The binder, an antibody Fv, covered a helical face of the cell division protein ZapA from Bacteroidota, together with a glycine-containing turn between two strands beside it. The helix presented a mix of charged, polar and aliphatic side chains.

Target sequence: MEETININVSLGGIAIPLKVNVSDEANIRKIVKALDEQLIIYSRKYTGQNLQTLLSMLLIEQAITLSKLQQEHLFVEEELGGRLEQILSLFDTQV

Starting design: VH: QVQLQESGPGLVAPSQSLSITCTVSGFSLTNEDVNWVRQPPGKGLEWLGMIGTNGSASYNSALKSRLSISKDNSKSQVFLKMNSLHTDDTARYYCARLFFLRFDYWGQGTTLTVSS VL: DIVLTQSPASLSASVGETVTITCRASGNIDYYLAWYQQKQGKSPQLLVYYTKYLADGVPSRFSGSGSGTQYSLKINSLQPDDFGSYYCQHINVGLTTFGGGTKLEIK

Predicted starting complex, target first:
């Protein structure tokens, strides 16, 4: 069982408490920092938008990216599965 | 154009109360927070507090017992009240807009002198 | 609460020189640091936010850097218009603090 730790991260100036696996802490901090920097970029590109709107835009973009990755993952699994079945069928052809 | 303008009484006696108004234009108080900052003559900047878009206020802990910040969204006005004034409260008082981790627009400030 | 210590408190330099002003935080502030310039008798003006992003209209000879508790503002090729006071600021939700200021004087 992996050890967990309570940490605080900041996004848009908001402190957020998280309970994370110790082995994931560095990666989670890196992810949150990247989100924070993307939010800064949005604030420069979409002037006049409030924090709530900028956060919503970031959320939507992340959700779209996730959806595309999930579709790509399913395709890879289908292709790999099909190729493994072809390879296995070659071994199943027995005299 | 984003603008902020402070107006206040100029001169107030010790133990009295201060009331300063920040009038904003070019943005809505429902979209952006407004902060109050003061600067005594020849000294640095001191944050006093802020009023959020939802009307919640936060205050400098050292001054919290004497401060009250409120707003009227329809009039585009933010109000700073400070009770029990001392001569040490003599300063230039600014309002500033918080836009995502920065005070990007400041008023010109209004001077308060606390003197008998 | 976070305390910001600026150094130096005052600095003299000639036009054309490069200067660096530092801001040390009493705890990690995760890049939530801004810099302001204030000319005598004027309101502060934003120079840099989130450690390194320049505000609109700020010339590229200004740059910010830092991480954790140690941050710097660098002014390359100092111009006569750059003298005045400089303040660092930490912004957190519901709380912000300013450094004590650095007065930059032209020799």
């Amino acid at each position: 069982m992996e050890e967990t730790i309570n940490i605080n991260v900041s996004l848009g100036g908001i402190a957020i408490p998280l309970k994370v696996n110790v082995s994931d802490e560095a990666n989670i901090r890196k992810i949150v920092k990247a989100l924070d920097e993307q939010l800064i970029i949005y604030s420069r590109k979409y002037t006049g938008q409030n924090l709530q709107t900028l956060l919503s835009m970031l959320l939507i973009e992340q959700a779209i990216t996730l959806s595309k990755l999930q579709q790509e993952h399913l395709f890879v699994e289908e292709e790999l599965g099909g190729r493994l079945e072809q390879i296995l069928s070659l071994f199943d052809t027995q005299v | 154009q984003v603008q902020l303008q402070e107006s206040g009484p100029g001169l107030v006696a010790p133990s009295q109360s201060l009331s300063i108004t920040c009038t904003v234009s070019g943005f809505s108080l429902t979209n952006e927070d407004v902060n109050w900052v003061r600067q005594p003559p020849g000294k640095g900047l001191e944050w006093l507090g802020m009023i959020g878009t939802n009307g919640s206020a936060s205050y400098n802990s050292a001054l919290k017992s004497r401060l009250s910040i409120s707003k009227d969204n329809s009039k585009s006005q933010v109000f700073l009240k400070m009770n029990s004034l001392h001569t040490d409260d003599t300063a230039r008082y600014y309002c500033a807009r918080l836009f995502f981790l920065r005070f990007d627009y400041w008023g010109q400030g209004t001077t308060l002198t606390v003197s008998s | 609460d976070i305390v910001l210590t600026q150094s130096p408190a005052s600095l003299s330099a000639s036009v054309g020189e490069t200067v660096t002003i530092t801001c040390r935080a009493s705890g990690n502030i995760d890049y939530y640091l801004a810099w302001y310039q204030q000319k005598q008798g004027k309101s502060p003006q934003l120079l840099v936010y989130y450690t390194k992003y320049l505000a609109d209209g700020v010339p590229s000879r200004f740059s910010g850097s830092g991480s954790g508790t140690q941050y710097s503002l660098k002014i390359n090729s100092l111009q006569p218009d750059d003298f005045g006071s400089y303040y660092c600021q930490h912004i957190n939700v519901g709380l912000t603090t300013f450094g004590g200021g650095t007065k930059l004087e032209i020799k």

Residues are numbered sequentially along each chain, not by an antibody convention. At the start, the light chain lay along the target helix from Lys33 to Arg44 and reached the turn around Gly13, while heavy-chain CDR-H3 sat by target Ser43. Every structure and every effect on binding described here came from computational prediction, and none was measured. Each trial was made on the best design so far, called the reference, and compared with it.

Trial 1 introduced heavy-chain Phe100Glu, and this binder was predicted to bind less avidly than the reference. The CDR-H3 phenylalanine had rested against target Gly12, Leu39, Ile40, Ser43 and Leu51. With glutamate, the complex could not be modelled reliably. A carboxylate probably paid too much to shed its water in such a nonpolar patch. Phenylalanine stayed.

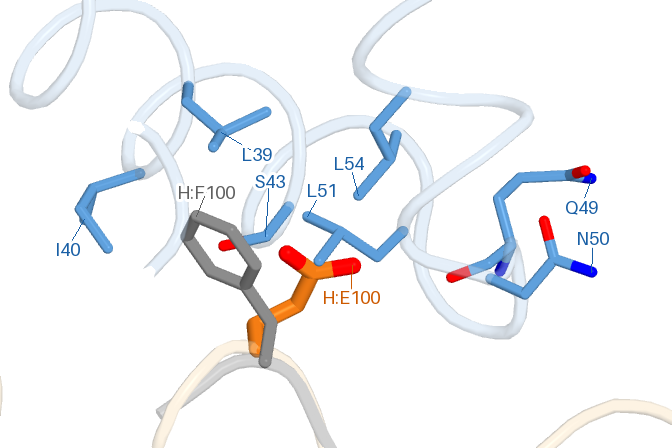
Heavy-chain Phe100Glu, with the old side chain in gray, the new one in orange, and target residues including Leu39, Ile40, Ser43 and Leu51 in blue. Only one of the repeated predictions is pictured each time, with dashes for its possible hydrogen bonds; the description keeps to bonds found in a majority of the models.

In trial 2, following light-chain Tyr32His + Tyr49Phe + Val93Ile, the modelled complex was more stable. In CDR-L1, Tyr32 had hydrogen-bonded to target Asp36 and the backbone of Ser10 and Gly13; the smaller histidine bonded to Ser10 and Asp36. Framework position 49 gave up its hydrogen bond to target Arg44 but still lay against it, and now touched Ile40 too. In CDR-L3, Ile93 kept the backbone hydrogen bond to target Gly13 and lost contact with Ile14.

Elsewhere, light-chain Asp30 and Asp56 gained salt bridges to target Arg29 and Arg44, respectively, while light-chain Tyr53 came off Arg44. No single replacement could be credited, and all three entered the new reference.

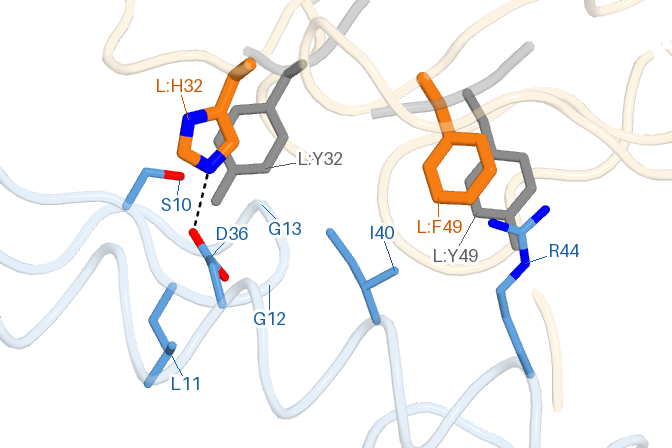
Light-chain Tyr32His and Tyr49Phe with target Ser10, Gly13, Asp36, Ile40 and Arg44.

The light-chain Tyr50His variant of trial 3 was, by prediction, likely to bind far less avidly than the reference. This CDR-L2 tyrosine had hydrogen-bonded to target Asp36 and laid its ring across Asp36, Glu37 and Ile40. No dependable binding geometry emerged with histidine, which was perhaps too short to supply both the bond and the packing. The variant was dropped.

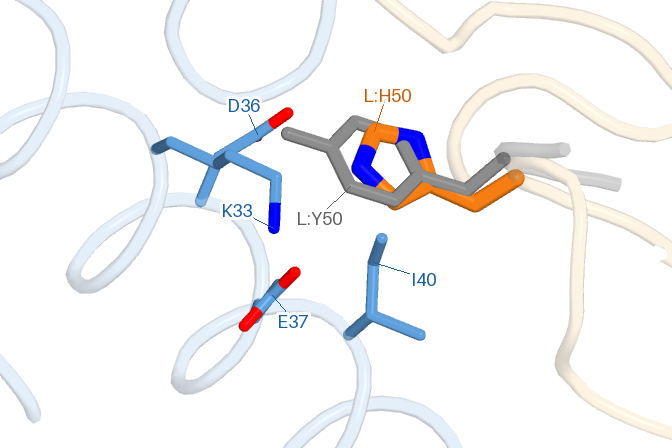
Light-chain Tyr50His beside target Lys33, Asp36, Glu37 and Ile40.

For trial 4, heavy-chain Phe100Ser, the computed call was no appreciable difference. Serine gave up the ring's broad nonpolar contact and made a hydrogen bond to target Ser43, apparently an even trade. This suggested that glutamate had suffered more from its charge than from the missing ring. The reference kept Phe100.

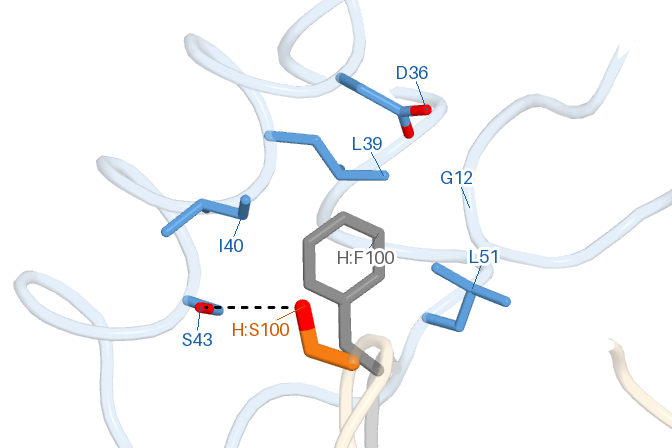
Heavy-chain Phe100Ser among target Gly12, Leu39, Ile40, Ser43 and Leu51.

Trial 5 combined light-chain Tyr50His + Leu54Tyr + Ile93Phe, and what this did to predicted binding was reduce it sharply. Leu54 and Ile93 had made backbone hydrogen bonds to target Arg44 and Gly13, respectively, and Tyr50 had engaged Asp36. The variant's placement was too uncertain to read new contacts. Tyr50His had been very costly alone and could have explained the loss, so the other two replacements could not be judged. None was kept.

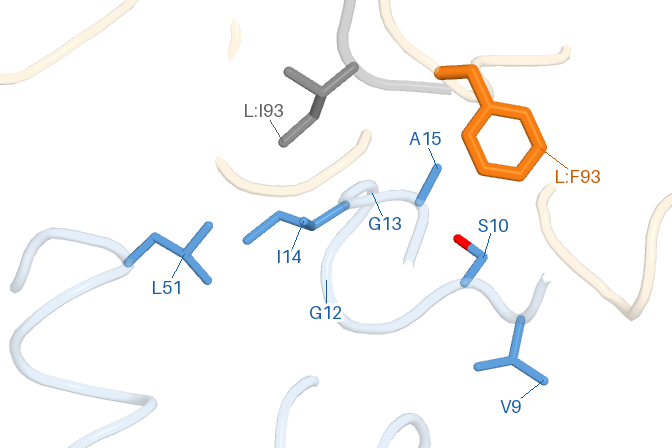
Light-chain Ile93Phe near target Ser10, Gly13, Ile14 and Ala15.

Trial 6 gave the light-chain Tyr50Trp + Tyr53Met + Ile93Val variant, which was expected to bind much more weakly than the reference. It removed the hydroxyls through which Tyr50 and Tyr53 had bonded to target Asp36 and Glu37, and changed two side chains that had covered Ile40. No credible complex resulted. Since valine had been accommodated at position 93 in the starting design, suspicion fell on the CDR-L2 pair, though neither was isolated. The reference stood.

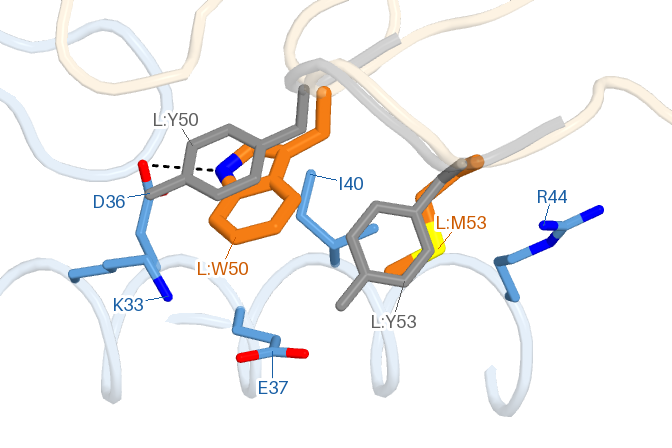
Light-chain Tyr50Trp and Tyr53Met facing target Asp36, Glu37, Ile40 and Arg44.

In trial 7, the binder with light-chain Tyr53Arg was predicted to bind far less avidly than the reference. Tyrosine had hydrogen-bonded to target Glu37 while leaning on Ile40. Arginine could in principle have paired with the glutamate, but the variant found no well-defined position on the target. Losing the ring over Ile40, or bringing a positive charge near target Arg44, may have been responsible. Tyr53 was retained.

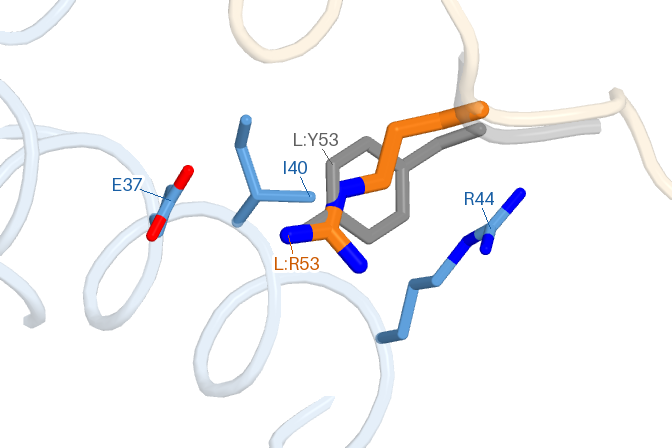
Light-chain Tyr53Arg with target Glu37, Ile40 and Arg44.

In trial 8, following heavy-chain Phe100Tyr + light-chain Phe49Met + light-chain Leu54Gln, the complex was computed to be much less stable. The replacements added a hydroxyl by target Leu39 and Leu51, removed the ring lying on Ile40 and Arg44, and altered a residue whose backbone had bonded to Arg44. The new contacts could not be established, so the loss could not be assigned to any one of them. All three were discarded.

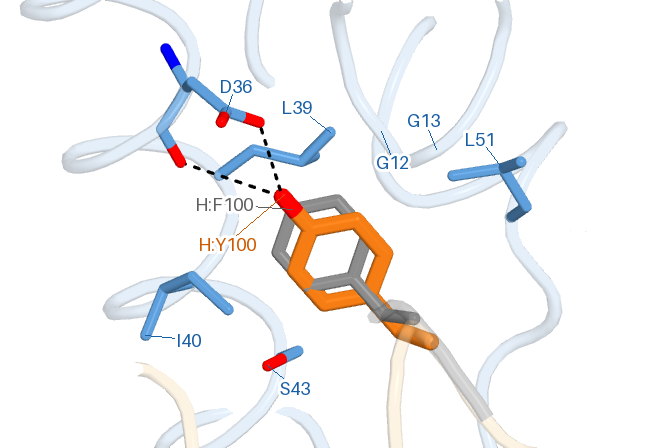
Heavy-chain Phe100Tyr beside target Gly12, Leu39, Ile40, Ser43 and Leu51.

The light-chain Leu54Trp variant of trial 9 was, as modelled, likely to bind about as well as the reference. This CDR-L2 position reached target Arg44 through its backbone, and that hydrogen bond survived the larger side chain. Salt bridges from light-chain Lys52 to target Glu37 and from light-chain Asp56 to Arg44 disappeared at no evident cost, hinting that they contributed little. Leucine stayed.

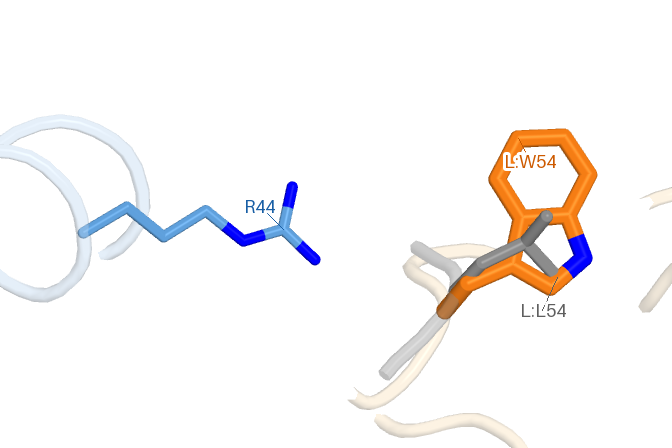
Light-chain Leu54Trp next to target Arg44.

For trial 10, light-chain Asn92Leu, the computed call was better. The CDR-L3 asparagine had only grazed target Ser10 and Gly13, whereas leucine settled against Gly13. Glycine leaves its backbone open to close approach, and a nonpolar side chain plausibly covered that surface better than an amide that preferred water. This variant became the reference.

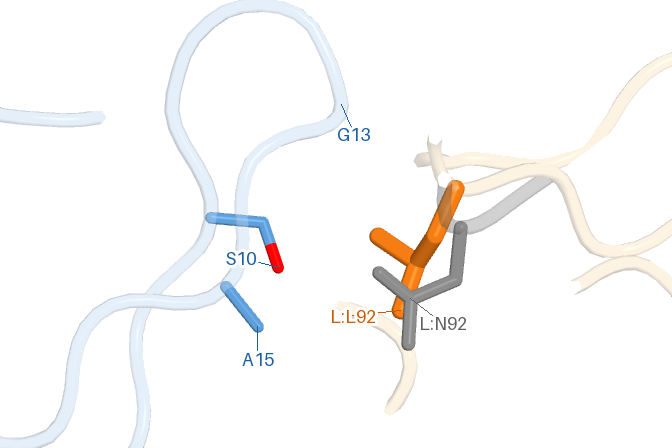
Light-chain Asn92Leu with target Ser10, Gly13 and Ala15.

Trial 11 repeated heavy-chain Phe100Ser on the updated reference, and it did essentially nothing to predicted binding. The phenylalanine now lay against target Ser43, Asn50, Leu51 and Leu54, and serine again exchanged the packing for a hydrogen bond to Ser43. The ring thus seemed replaceable in both backgrounds, despite its extensive contact. The reference was unchanged.

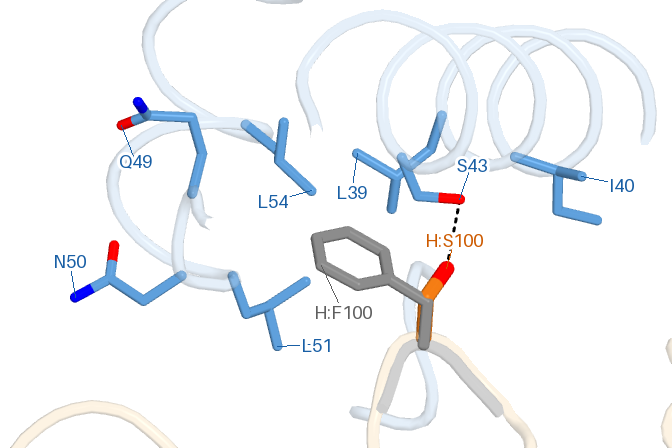
Heavy-chain Phe100Ser near target Ser43, Asn50, Leu51 and Leu54.

Trial 12 gave the heavy-chain Leu101Arg variant, which was expected to bind much more weakly than the reference. This CDR-H3 leucine had touched target Gly12, where the turn met the helix. With arginine, no trustworthy arrangement of the complex was obtained. Although target Asp36 was nearby, a long charged side chain probably fitted poorly beside Leu39 and Ile40. It was not carried forward.

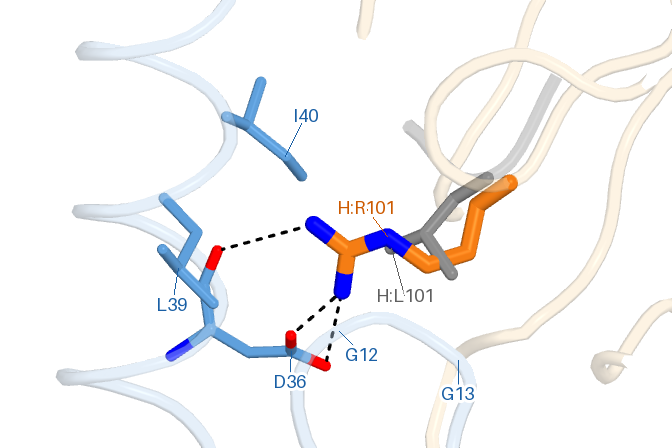
Heavy-chain Leu101Arg among target Gly12, Asp36, Leu39 and Ile40.

In trial 13, the binder with light-chain Ala55Pro was predicted to bind about as avidly as the reference. Both alanine and proline merely brushed target Arg44 from CDR-L2, consistent with a peripheral position. Light-chain Tyr53 lost some packing against target Glu37, without apparent consequence. Alanine was kept.

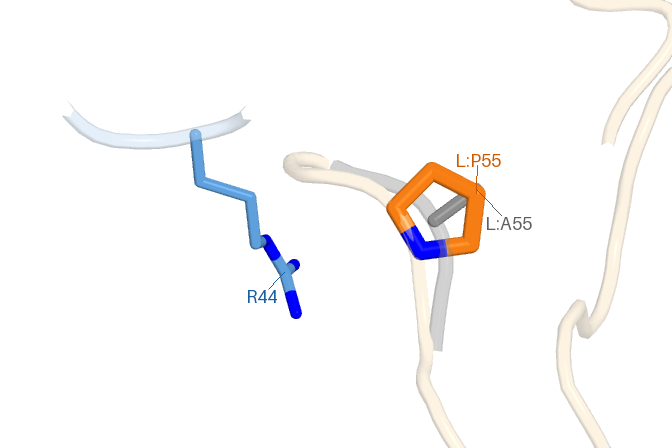
Light-chain Ala55Pro beside target Arg44.

In trial 14, following heavy-chain Leu101Phe, the modelled complex was more stable. Where leucine had reached only target Gly12, phenylalanine also met Asp36, Leu39 and Ile40, spanning the gap from turn to helix. Filling this largely nonpolar space appeared to outweigh the loss of a hydrogen bond from heavy-chain Arg102 to target Ser43. Phe101 joined the reference.

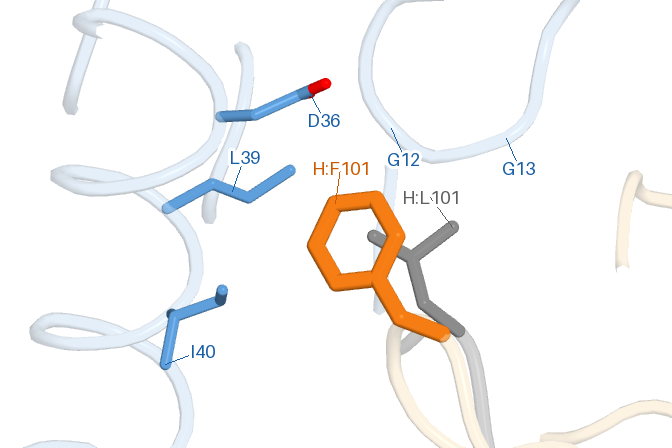
Heavy-chain Leu101Phe with target Gly12, Asp36, Leu39 and Ile40.

The heavy-chain Phe101Tyr variant of trial 15 was, by prediction, likely to bind far less avidly than the reference. Tyrosine added hydrogen bonds to target Asp36 and the Gly12 backbone, and light-chain His32 regained a bond to Asp36 that had lapsed. However, the ring lost contact with target Leu39, and heavy-chain Asn31 lost its hydrogen bond to target Asn50. These contacts did not readily explain so large a drop, though burying the hydroxyl may have been costly. Phenylalanine stayed.

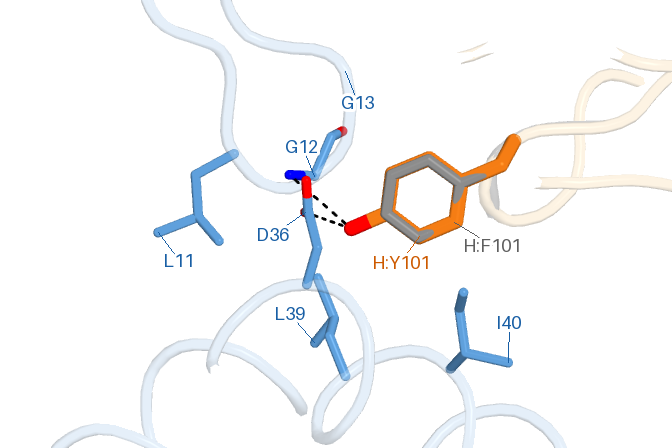
Heavy-chain Phe101Tyr near target Gly12, Asp36, Leu39 and Ile40.

For trial 16, heavy-chain Thr53Asp + heavy-chain Arg102Gly + light-chain His32Tyr, the computed call was worse. Position 53 in CDR-H2 had no lasting target contact before or after. Glycine removed a positive charge close to target Arg44, and the restored tyrosine hydrogen-bonded to target Asp36 and the backbone of Ser10, Gly12 and Gly13. Yet heavy-chain Phe100 and Phe101 both came away from target Leu39, and heavy-chain Asn31 stopped resting on Asn50. Glycine may have loosened CDR-H3, but its effect was not isolated. The set was discarded.

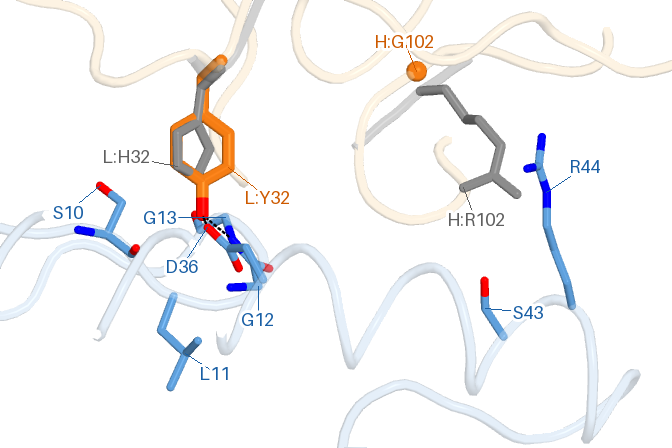
Light-chain His32Tyr and heavy-chain Arg102Gly with target Ser10, Gly13, Asp36, Ser43 and Arg44.

The best design overall was that of trial 14, carrying heavy-chain Leu101Phe and light-chain Tyr32His + Tyr49Phe + Asn92Leu + Val93Ile. It was predicted to bind far better than the starting design, with moderate confidence in the modelled interface.

Final design: VH: QVQLQESGPGLVAPSQSLSITCTVSGFSLTNEDVNWVRQPPGKGLEWLGMIGTNGSASYNSALKSRLSISKDNSKSQVFLKMNSLHTDDTARYYCARLFFFRFDYWGQGTTLTVSS VL: DIVLTQSPASLSASVGETVTITCRASGNIDYHLAWYQQKQGKSPQLLVFYTKYLADGVPSRFSGSGSGTQYSLKINSLQPDDFGSYYCQHILIGLTTFGGGTKLEIK

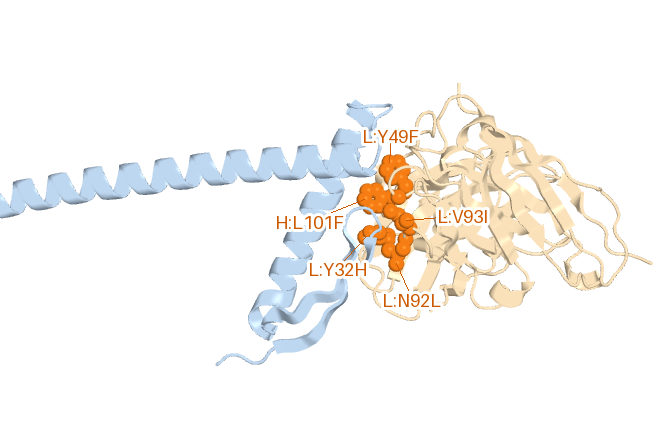
The whole final complex, with the target in pale blue, the binder in pale orange, and side chains that differ from the start as orange spheres.

Against this target, the predictions favored aromatic side chains around Ile40, with hydroxyls only in particular places. Light-chain positions 50 and 53 did best as tyrosines, covering target Ile40 while bonding to Asp36 and Glu37. Heavy-chain position 101 did best as phenylalanine, between target Gly12 and Leu39. At target Gly13, leucine was preferred to asparagine at light-chain position 92, beside a backbone hydrogen bond from position 93. Light-chain His32, Phe49 and Ile93 were supported only as a group. There was latitude for serine at heavy-chain position 100, and for tryptophan and proline at light-chain positions 54 and 55, respectively.

The predictions disfavored replacing either CDR-L2 tyrosine, putting charge into the nonpolar patch under heavy-chain positions 100 and 101, and adding a hydroxyl to Phe101. Designs that gained hydrogen bonds while losing contact with target Leu39 fared worse, so the modelled preference was for keeping that nonpolar packing intact.